The target is the bacterial sulfur reduction protein DsrE.

Target sequence: MARNLQEVSTVEAQKKVLIIQTSGLKTPERIPAPFFIATTAAAMDMDATVVFTMQGASIVRKGAAERTRIKEGGATIASFLDQAIESGVKLMVCHQALDLVGMEPDDCIEAVQEVVGAAAMLDMALESDIVLTF

Starting nanobody (VHH), numbered sequentially along the chain: QVQLVETGGGLVQPGGSLRLSCTASGFDSPWAPEHWVRQAPGKGLEWLSSIGIKPSDKSYADSVKGRFTISRDNAKNTLYLQMNSLQPDDTAVYFCARGDFKRGSGAMAYWGQGTQVTVSS

The two are predicted to dock like this:
């Protein structure tokens, strides 16, 4: 059976970027890069996800990003977070990280879509083209 | 191995109350969307209530709104359905179901074996 050459065209799968955010509000200078990279990945039509782990879960506590600045006189963490959200970056949090920082899912900003465990994180990493840790 | 186990069913008189429990074990996270569904004799599945990853996100079918209350105790890894003002047409097998992050919002990827509720005088 002859193949239709027009139907042979390769459909390129969307590239997936997984960012594992481990640092939190105590090191605010570490926060802009992962969100800037995630926003850029989304602008390049990639599937970008940030999973907050360890102290990184503190970033998504309601109100915290608005009260925290990268540096004196600089932008708030909320400006980077909002830009990532507006660009379609997916936000998830590790359930053990919530325990670590004394949070429950209702304490998270609205944009946090999923609460995941280690198995889900490994599955996501196995399916990702790029995995970055901050 | 993941598991959902319903308990708390039984025989109750019209107007009575029951609280169903669904205990989860073996899941990667204690947080997921969870649901109550029932199947009356000779009928299809009827969705009753859901609770989201954020416990404040609750929804109910019109048929049970005001009579049934969904809640979750994460310390006990247990989902509840408080059923009040029970009537004979509430007689059914009651199932809990749980979503999976990979199967999308609202999906019911995992199911318990069910518990029988019979409302009869």
């Amino acid at each position: 059976m002859a193949r239709n050459l027009q139907e042979v065209s390769t459909v390129e799968a969307q590239k997936k970027v997984l960012i594992i955010q481990t640092s939190g509000l105590k090191t605010p200078e570490r926060i802009p890069a992962p969100f800037f990279i995630a926003t850029t990945a989304a602008a390049m039509d990639m599937d970008a996800t940030v999973v907050f782990t360890m102290q990184g879960a503190s970033i998504v506590r309601k109100g915290a990003a608005e009260r925290t600045r990268i540096k004196e006189g600089g932008a708030t963490i909320a400006s980077f977070l909002d830009q990532a959200i507006e660009s379609g970056v997916k936000l998830m949090v590790c359930h053990q990280a919530l325990d670590l920082v004394g949070m429950e899912p209702d304490d998270c900003i609205e944009a946090v879509q999923e609460v995941v465990g280690a198995a889900a994180m490994l599955d996501m990493a196995l399916e990702s083209d790029i995995v970055l840790t901050f | 191995q993941v598991q959902l186990v319903e308990t708390g069913g039984g025989l109750v008189q019209p107007g009575g109350s029951l609280r169903l429990s669904c205990t989860a074990s073996g899941f990667d996270s204690p947080w997921a969307p969870e649901h109550w569904v029932r199947q009356a004799p000779g009928k299809g599945l009827e969705w009753l209530s859901s609770i989201g990853i954020k416990p404040s996100d609750k929804s109910y079918a019109d048929s049970v709104k005001g009579r049934f209350t969904i809640s979750r105790d994460n310390a006990k890894n247990t989902l509840y359905l408080q059923m009040n003002s029970l009537q004979p047409d509430d007689t059914a097998v009651y199932f809990c179901a749980r979503g999976d992050f990979k199967r999308g919002s609202g999906a019911m990827a995992y199911w318990g074996q069910g518990t029988q509720v019979t409302v009869s005088s």

All structures and effects on binding described here were computed, not measured.

## Design 1: F101R

The replacement F101R changed a CDR3 ring of the binder that lay against target V116, A120 and M124. It was predicted to impair binding, so the starting sequence remained the working design. No reliable pose emerged; in this background, arginine may not have made up for the ring's hydrophobic packing.

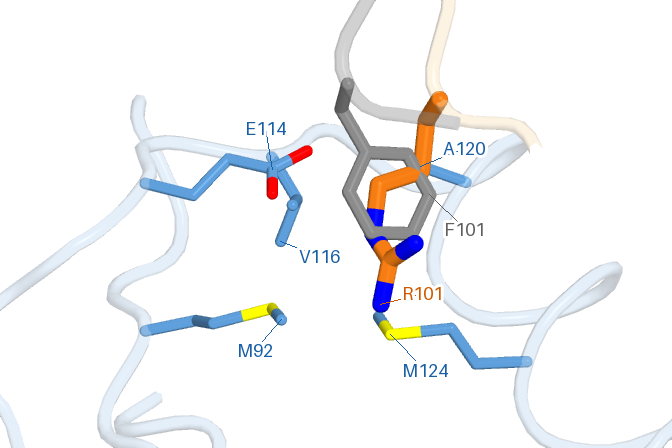
F101R near target M92, E114, V116, A120 and M124, with the old side chain gray, the new one orange and target residues blue. These views use one predicted model apiece and draw its polar contacts as dashes; some don't hold up in repeat predictions, and the text doesn't count them.

## Design 2: K102D

K102D reversed the charge of a CDR3 lysine that formed a salt bridge with target E127. The result was a large predicted loss, and it was not kept. The binder could not be placed with confidence, perhaps because aspartate was repelled by target D123 and E127.

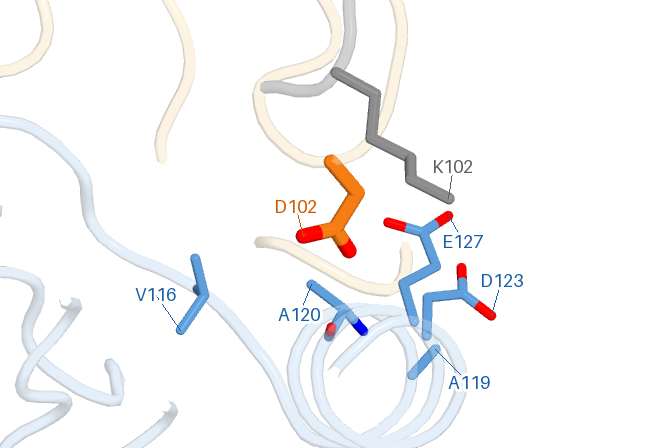
K102D overlaid on the earlier pose, near target A119, A120, D123 and E127.

## Design 3: D28T and W31Y

D28T and W31Y both altered CDR1. Binder D28 hydrogen-bonded to the backbone of target G117, A118, A119 and A120, and through its own backbone to target H95, while W31 rested on target P105 and V115. The pair was predicted to be highly damaging and was dropped. No dependable pose resulted. Losing the aspartate's hydrogen bonds was a plausible cause, though this design did not separate the replacements.

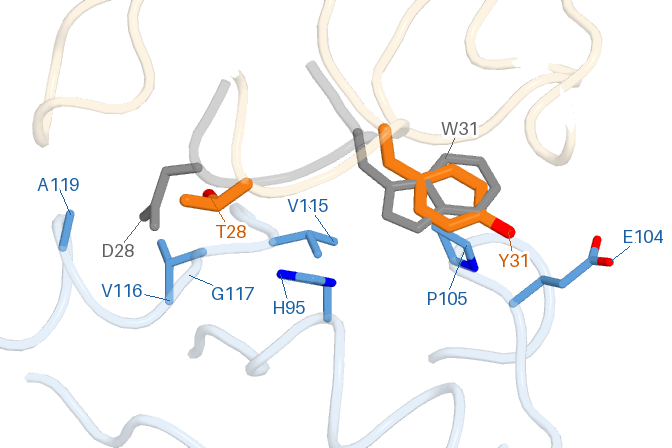
D28T and W31Y overlaid on the earlier pose, near target H95, P105, V115 and G117.

## Design 4: W31Y and K102A

W31Y shrank the ring lying on target P105 and V115, and K102A removed the salt bridge to target E127. Together they were predicted to improve binding, and this became the working design. Y31 kept both of tryptophan's partners and added target H95, while A102 sat against target A119 and A120. Binder S29 also gained contact with target V116 and a hydrogen bond to the V115 backbone. Smaller side chains may have let the loops settle closer, but neither replacement could be credited alone.

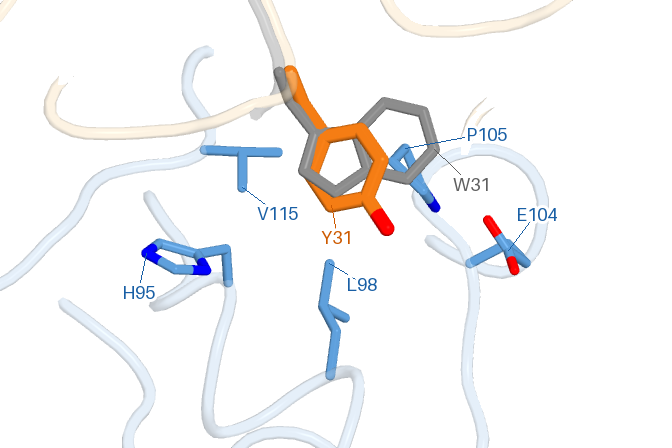
W31Y among target H95, L98, E104, P105 and V115.

## Design 5: D28I

D28I put a branched hydrocarbon in place of the aspartate bonded to the target's G117–A120 backbone. It was predicted to impair binding severely, and the working design stood. The model gave no trustworthy pose. That target stretch begins a helix, where exposed backbone NH groups typically welcome a carboxylate, and isoleucine probably left them unsatisfied.

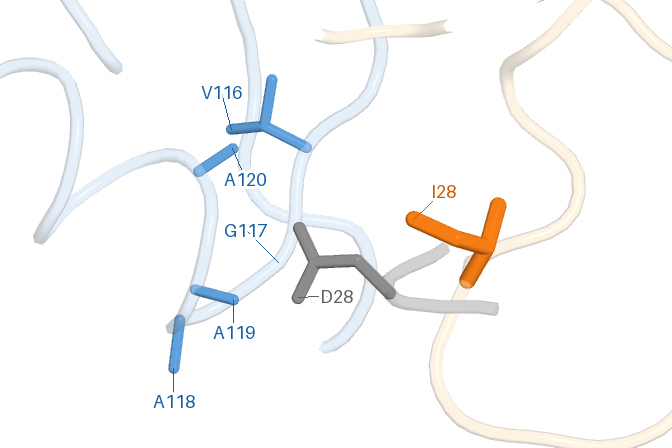
D28I superimposed on the earlier pose, beside target V116–A120.

## Design 6: D28S and P30H

D28S shortened the side chain at the target's helix start, and P30H replaced a CDR1 proline touching target H95. A large predicted loss followed, and neither was retained. The binder's placement was uncertain. Serine may have offered too few hydrogen bonds, and removing proline may also have loosened the loop.

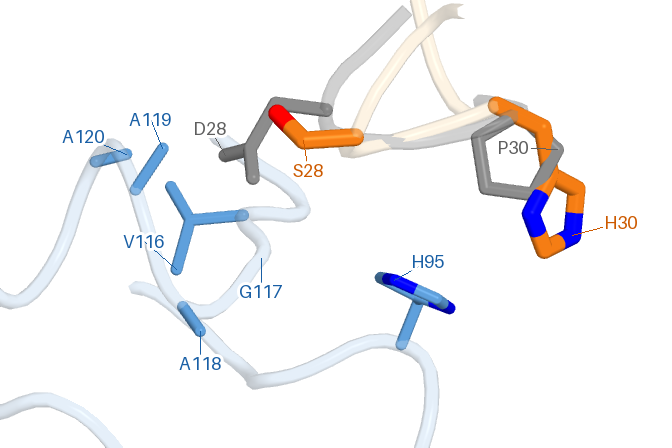
D28S and P30H superimposed on the earlier pose, beside target H95 and V116–A120.

## Design 7: F101R

F101R was now made with Y31 and A102 present, where F101 touched target M92, E114, V116, A120 and M124. It was predicted to be advantageous and joined the working design. R101 formed a salt bridge with E114 and kept all that packing except at V116; binder S29 lost its bond to target V115. Arginine's long stem apparently covered the nonpolar patch while its tip met the acid. The contrast with design 1 suggested that this fit depended on the replacements at 31 and 102, singly or together.

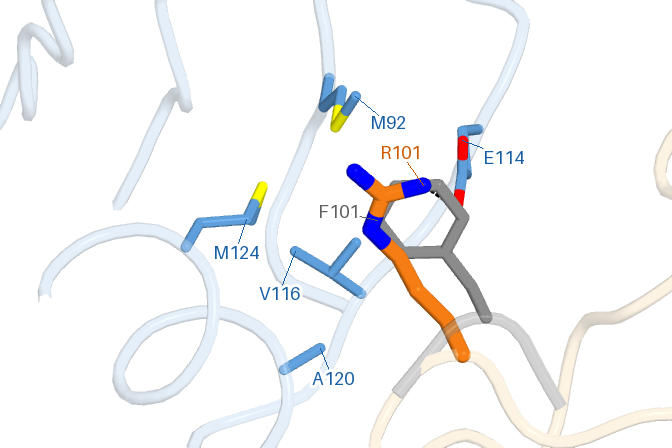
F101R among target M92, E114, V116, A120 and M124.

## Design 8: D28S

D28S alone exchanged the carboxylate facing target G117–A120 for a hydroxyl. This was predicted to be very damaging and was set aside. No convincing pose was found. A short, neutral polar group seemed unable to cap the helix, which could also account for design 6.

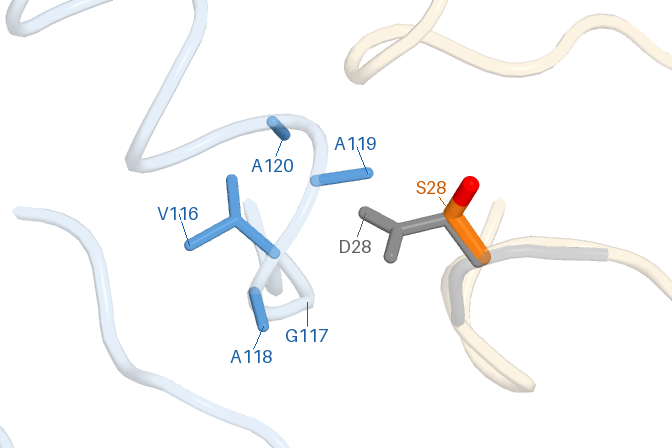
D28S laid onto the earlier pose, next to target V116–A120.

## Design 9: I53F and P55R

In CDR2, I53F enlarged a residue touching target P105, Q113 and E114, and P55R replaced a proline resting on target D106. The pair brought a predicted gain, and both entered the working design. F53 additionally reached target V115, while R55 made a salt bridge with target E104 and a backbone hydrogen bond to D106. Binder K54 and S56 also engaged D106, though K54 lost a bond to the target's V112 backbone. Broader packing and complementary charge may both have contributed.

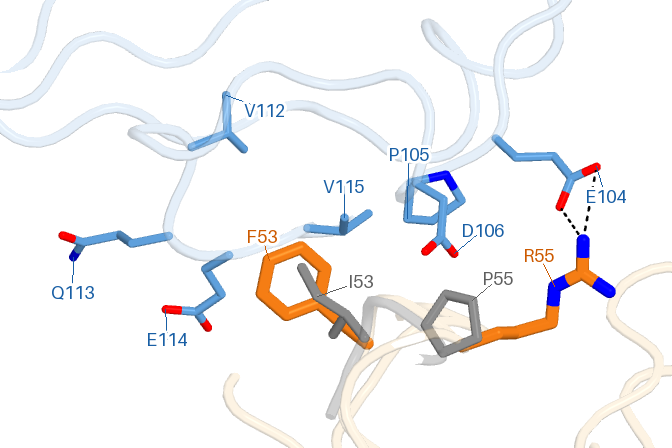
I53F and P55R with target E104, P105, D106 and V112–V115.

## Design 10: D28I and S29L

D28I removed the carboxylate bonded to target G117–A120, and S29L enlarged its neighbor, which lay against target H95 and V116. The combination was predicted to impair binding greatly and was discarded. It yielded no reliable pose. D28I had been damaging by itself, so the effect of leucine remained unclear.

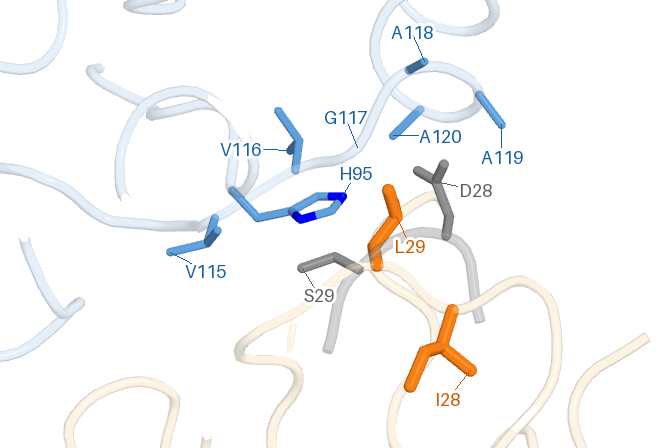
D28I and S29L laid onto the earlier pose, next to target H95 and V115–A120.

## Design 11: D28S and R103K

D28S, at the contact with target H95 and G117–A120, was paired with R103K, at a CDR3 position with no lasting target contact. The predicted loss was large, leaving the working design unchanged. S28 only grazed H95 and G117, binder S29 came away from target H95 and V116, and K103 found no steady partner. The aspartate had probably held this part of CDR1 in place.

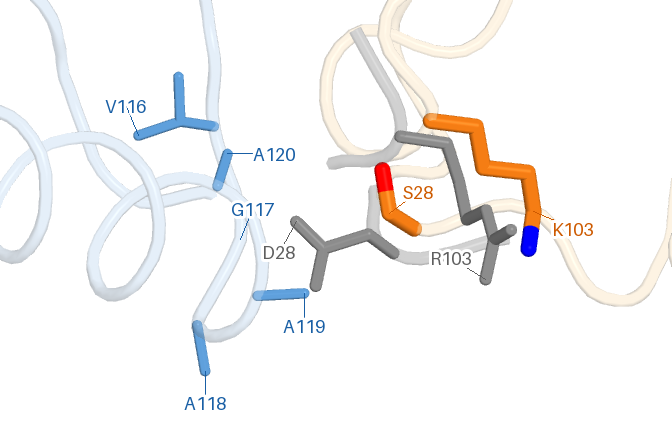
The D28S and R103K design, viewed near target V116–A120.

## Design 12: D28S and K54V

D28S again changed the partner of target G117–A120. K54V replaced a CDR2 lysine that leaned on target P105 and D106 and hydrogen-bonded to the C108 and I109 backbone. Predicted to be severely damaging, the pair was not adopted. The pose was unresolved. Valine's side chain cannot donate hydrogen bonds, but D28S alone could explain the result.

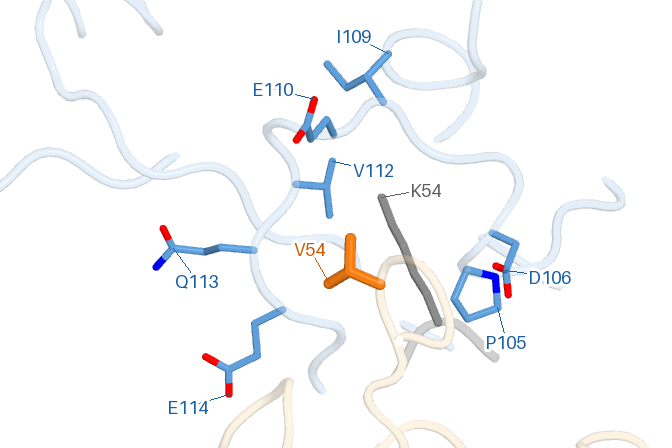
K54V overlaid on the earlier pose, near target P105, D106, I109 and E110.

## Design 13: K54Q

K54Q put a neutral amide where lysine met target P105, D106, C108 and I109. It was predicted to be tolerated, with binding essentially unchanged, and the working design kept K54. Q54 hydrogen-bonded to the P105 and C108 backbone. Binder R55 gained a salt bridge to D106, while S56 lost its bonds there and Y31 left target L98. These changes may have balanced out, with a long neutral donor sufficing at 54.

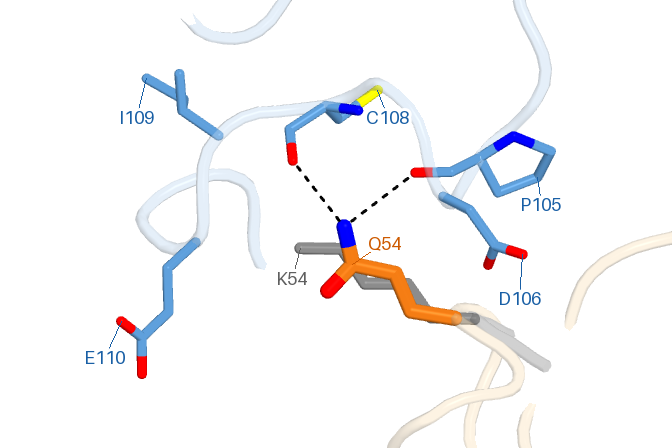
K54Q with target P105, D106, C108, I109 and E110.

## Design 14: D28M and R55Y

D28M removed the acid bonded to target G117–A120, and R55Y replaced the arginine that engaged target E104 and D106. A large predicted loss ruled the pair out. No credible pose was obtained. Methionine presumably could not cap the helix, and losing the E104 salt bridge may have added to the cost.

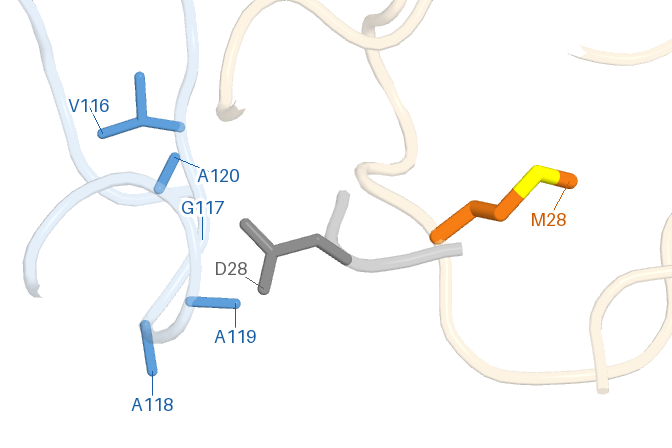
D28M superimposed on the earlier pose, beside target V116–A120.

## Design 15: D28N and F53Q

D28N neutralized the side chain facing target G117–A120, and F53Q replaced the ring on target P105 and Q113–V115. They were predicted to impair binding sharply and were not carried forward. The binder shifted: N28 merely brushed target H95, while Q53 touched target V115 and bonded to its backbone. Binder K54 and R55 gained polar contacts, but S29 and Y31 lost packing. Since asparagine matches aspartate in size, charge probably mattered at 28, although F53Q may have shared the blame.

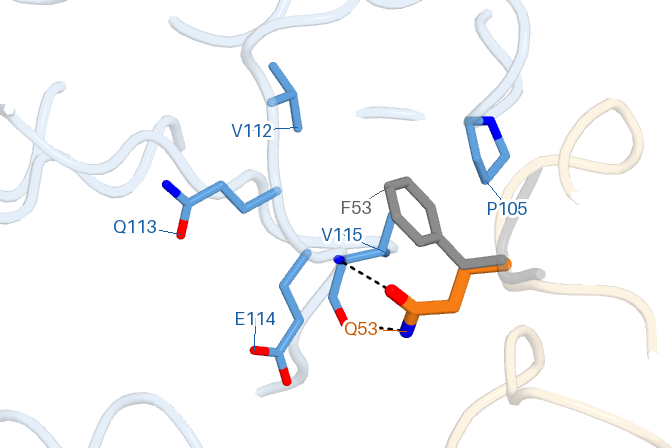
F53Q with target P105 and V112–V115.

## Design 16: D28F and F53I

D28F put a ring in place of the partner of target G117–A120, and F53I restored the original residue where phenylalanine covered target P105 and Q113–V115. The pair was predicted to be highly damaging and was rejected. F28 made no stable contact, I53 reached only P105 and E114, and binder S29 lost its packing. CDR1 had likely lost its anchor again.

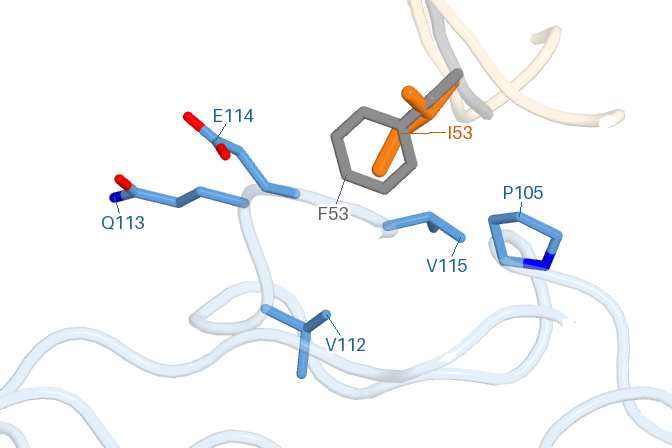
F53I beside target P105 and V112–V115.

## What the predictions favored

Design 9 was the best overall, carrying W31Y, I53F, P55R, F101R and K102A for a large predicted gain over the start.

Its sequence: QVQLVETGGGLVQPGGSLRLSCTASGFDSPYAPEHWVRQAPGKGLEWLSSIGFKRSDKSYADSVKGRFTISRDNAKNTLYLQMNSLQPDDTAVYFCARGDRARGSGAMAYWGQGTQVTVSS

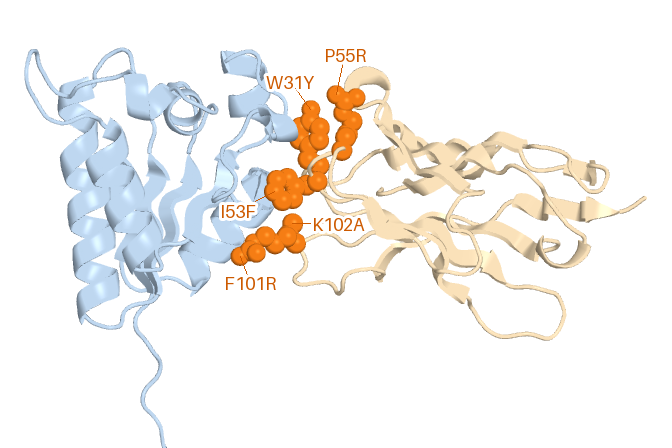
The whole final complex, with the target pale blue, the binder pale orange and side chains that differ from the start as orange spheres.

Above all, the predictions favored aspartate at binder position 28, facing the target's G117–A120 backbone. Around it, they favored aromatic Y31 and F53 over target P105 and V115, a long hydrogen-bond donor at 54, and small A102 against target A119 and A120. Arginines at 55 and 101 complemented target E104 and E114. Y31 with A102, and F53 with R55, were supported only as pairs, and R101 helped only once the first pair was present.

The predictions argued against an acid at 102 and against giving up D28: every design that replaced it, whether with a polar, aliphatic or aromatic residue, showed a large predicted loss.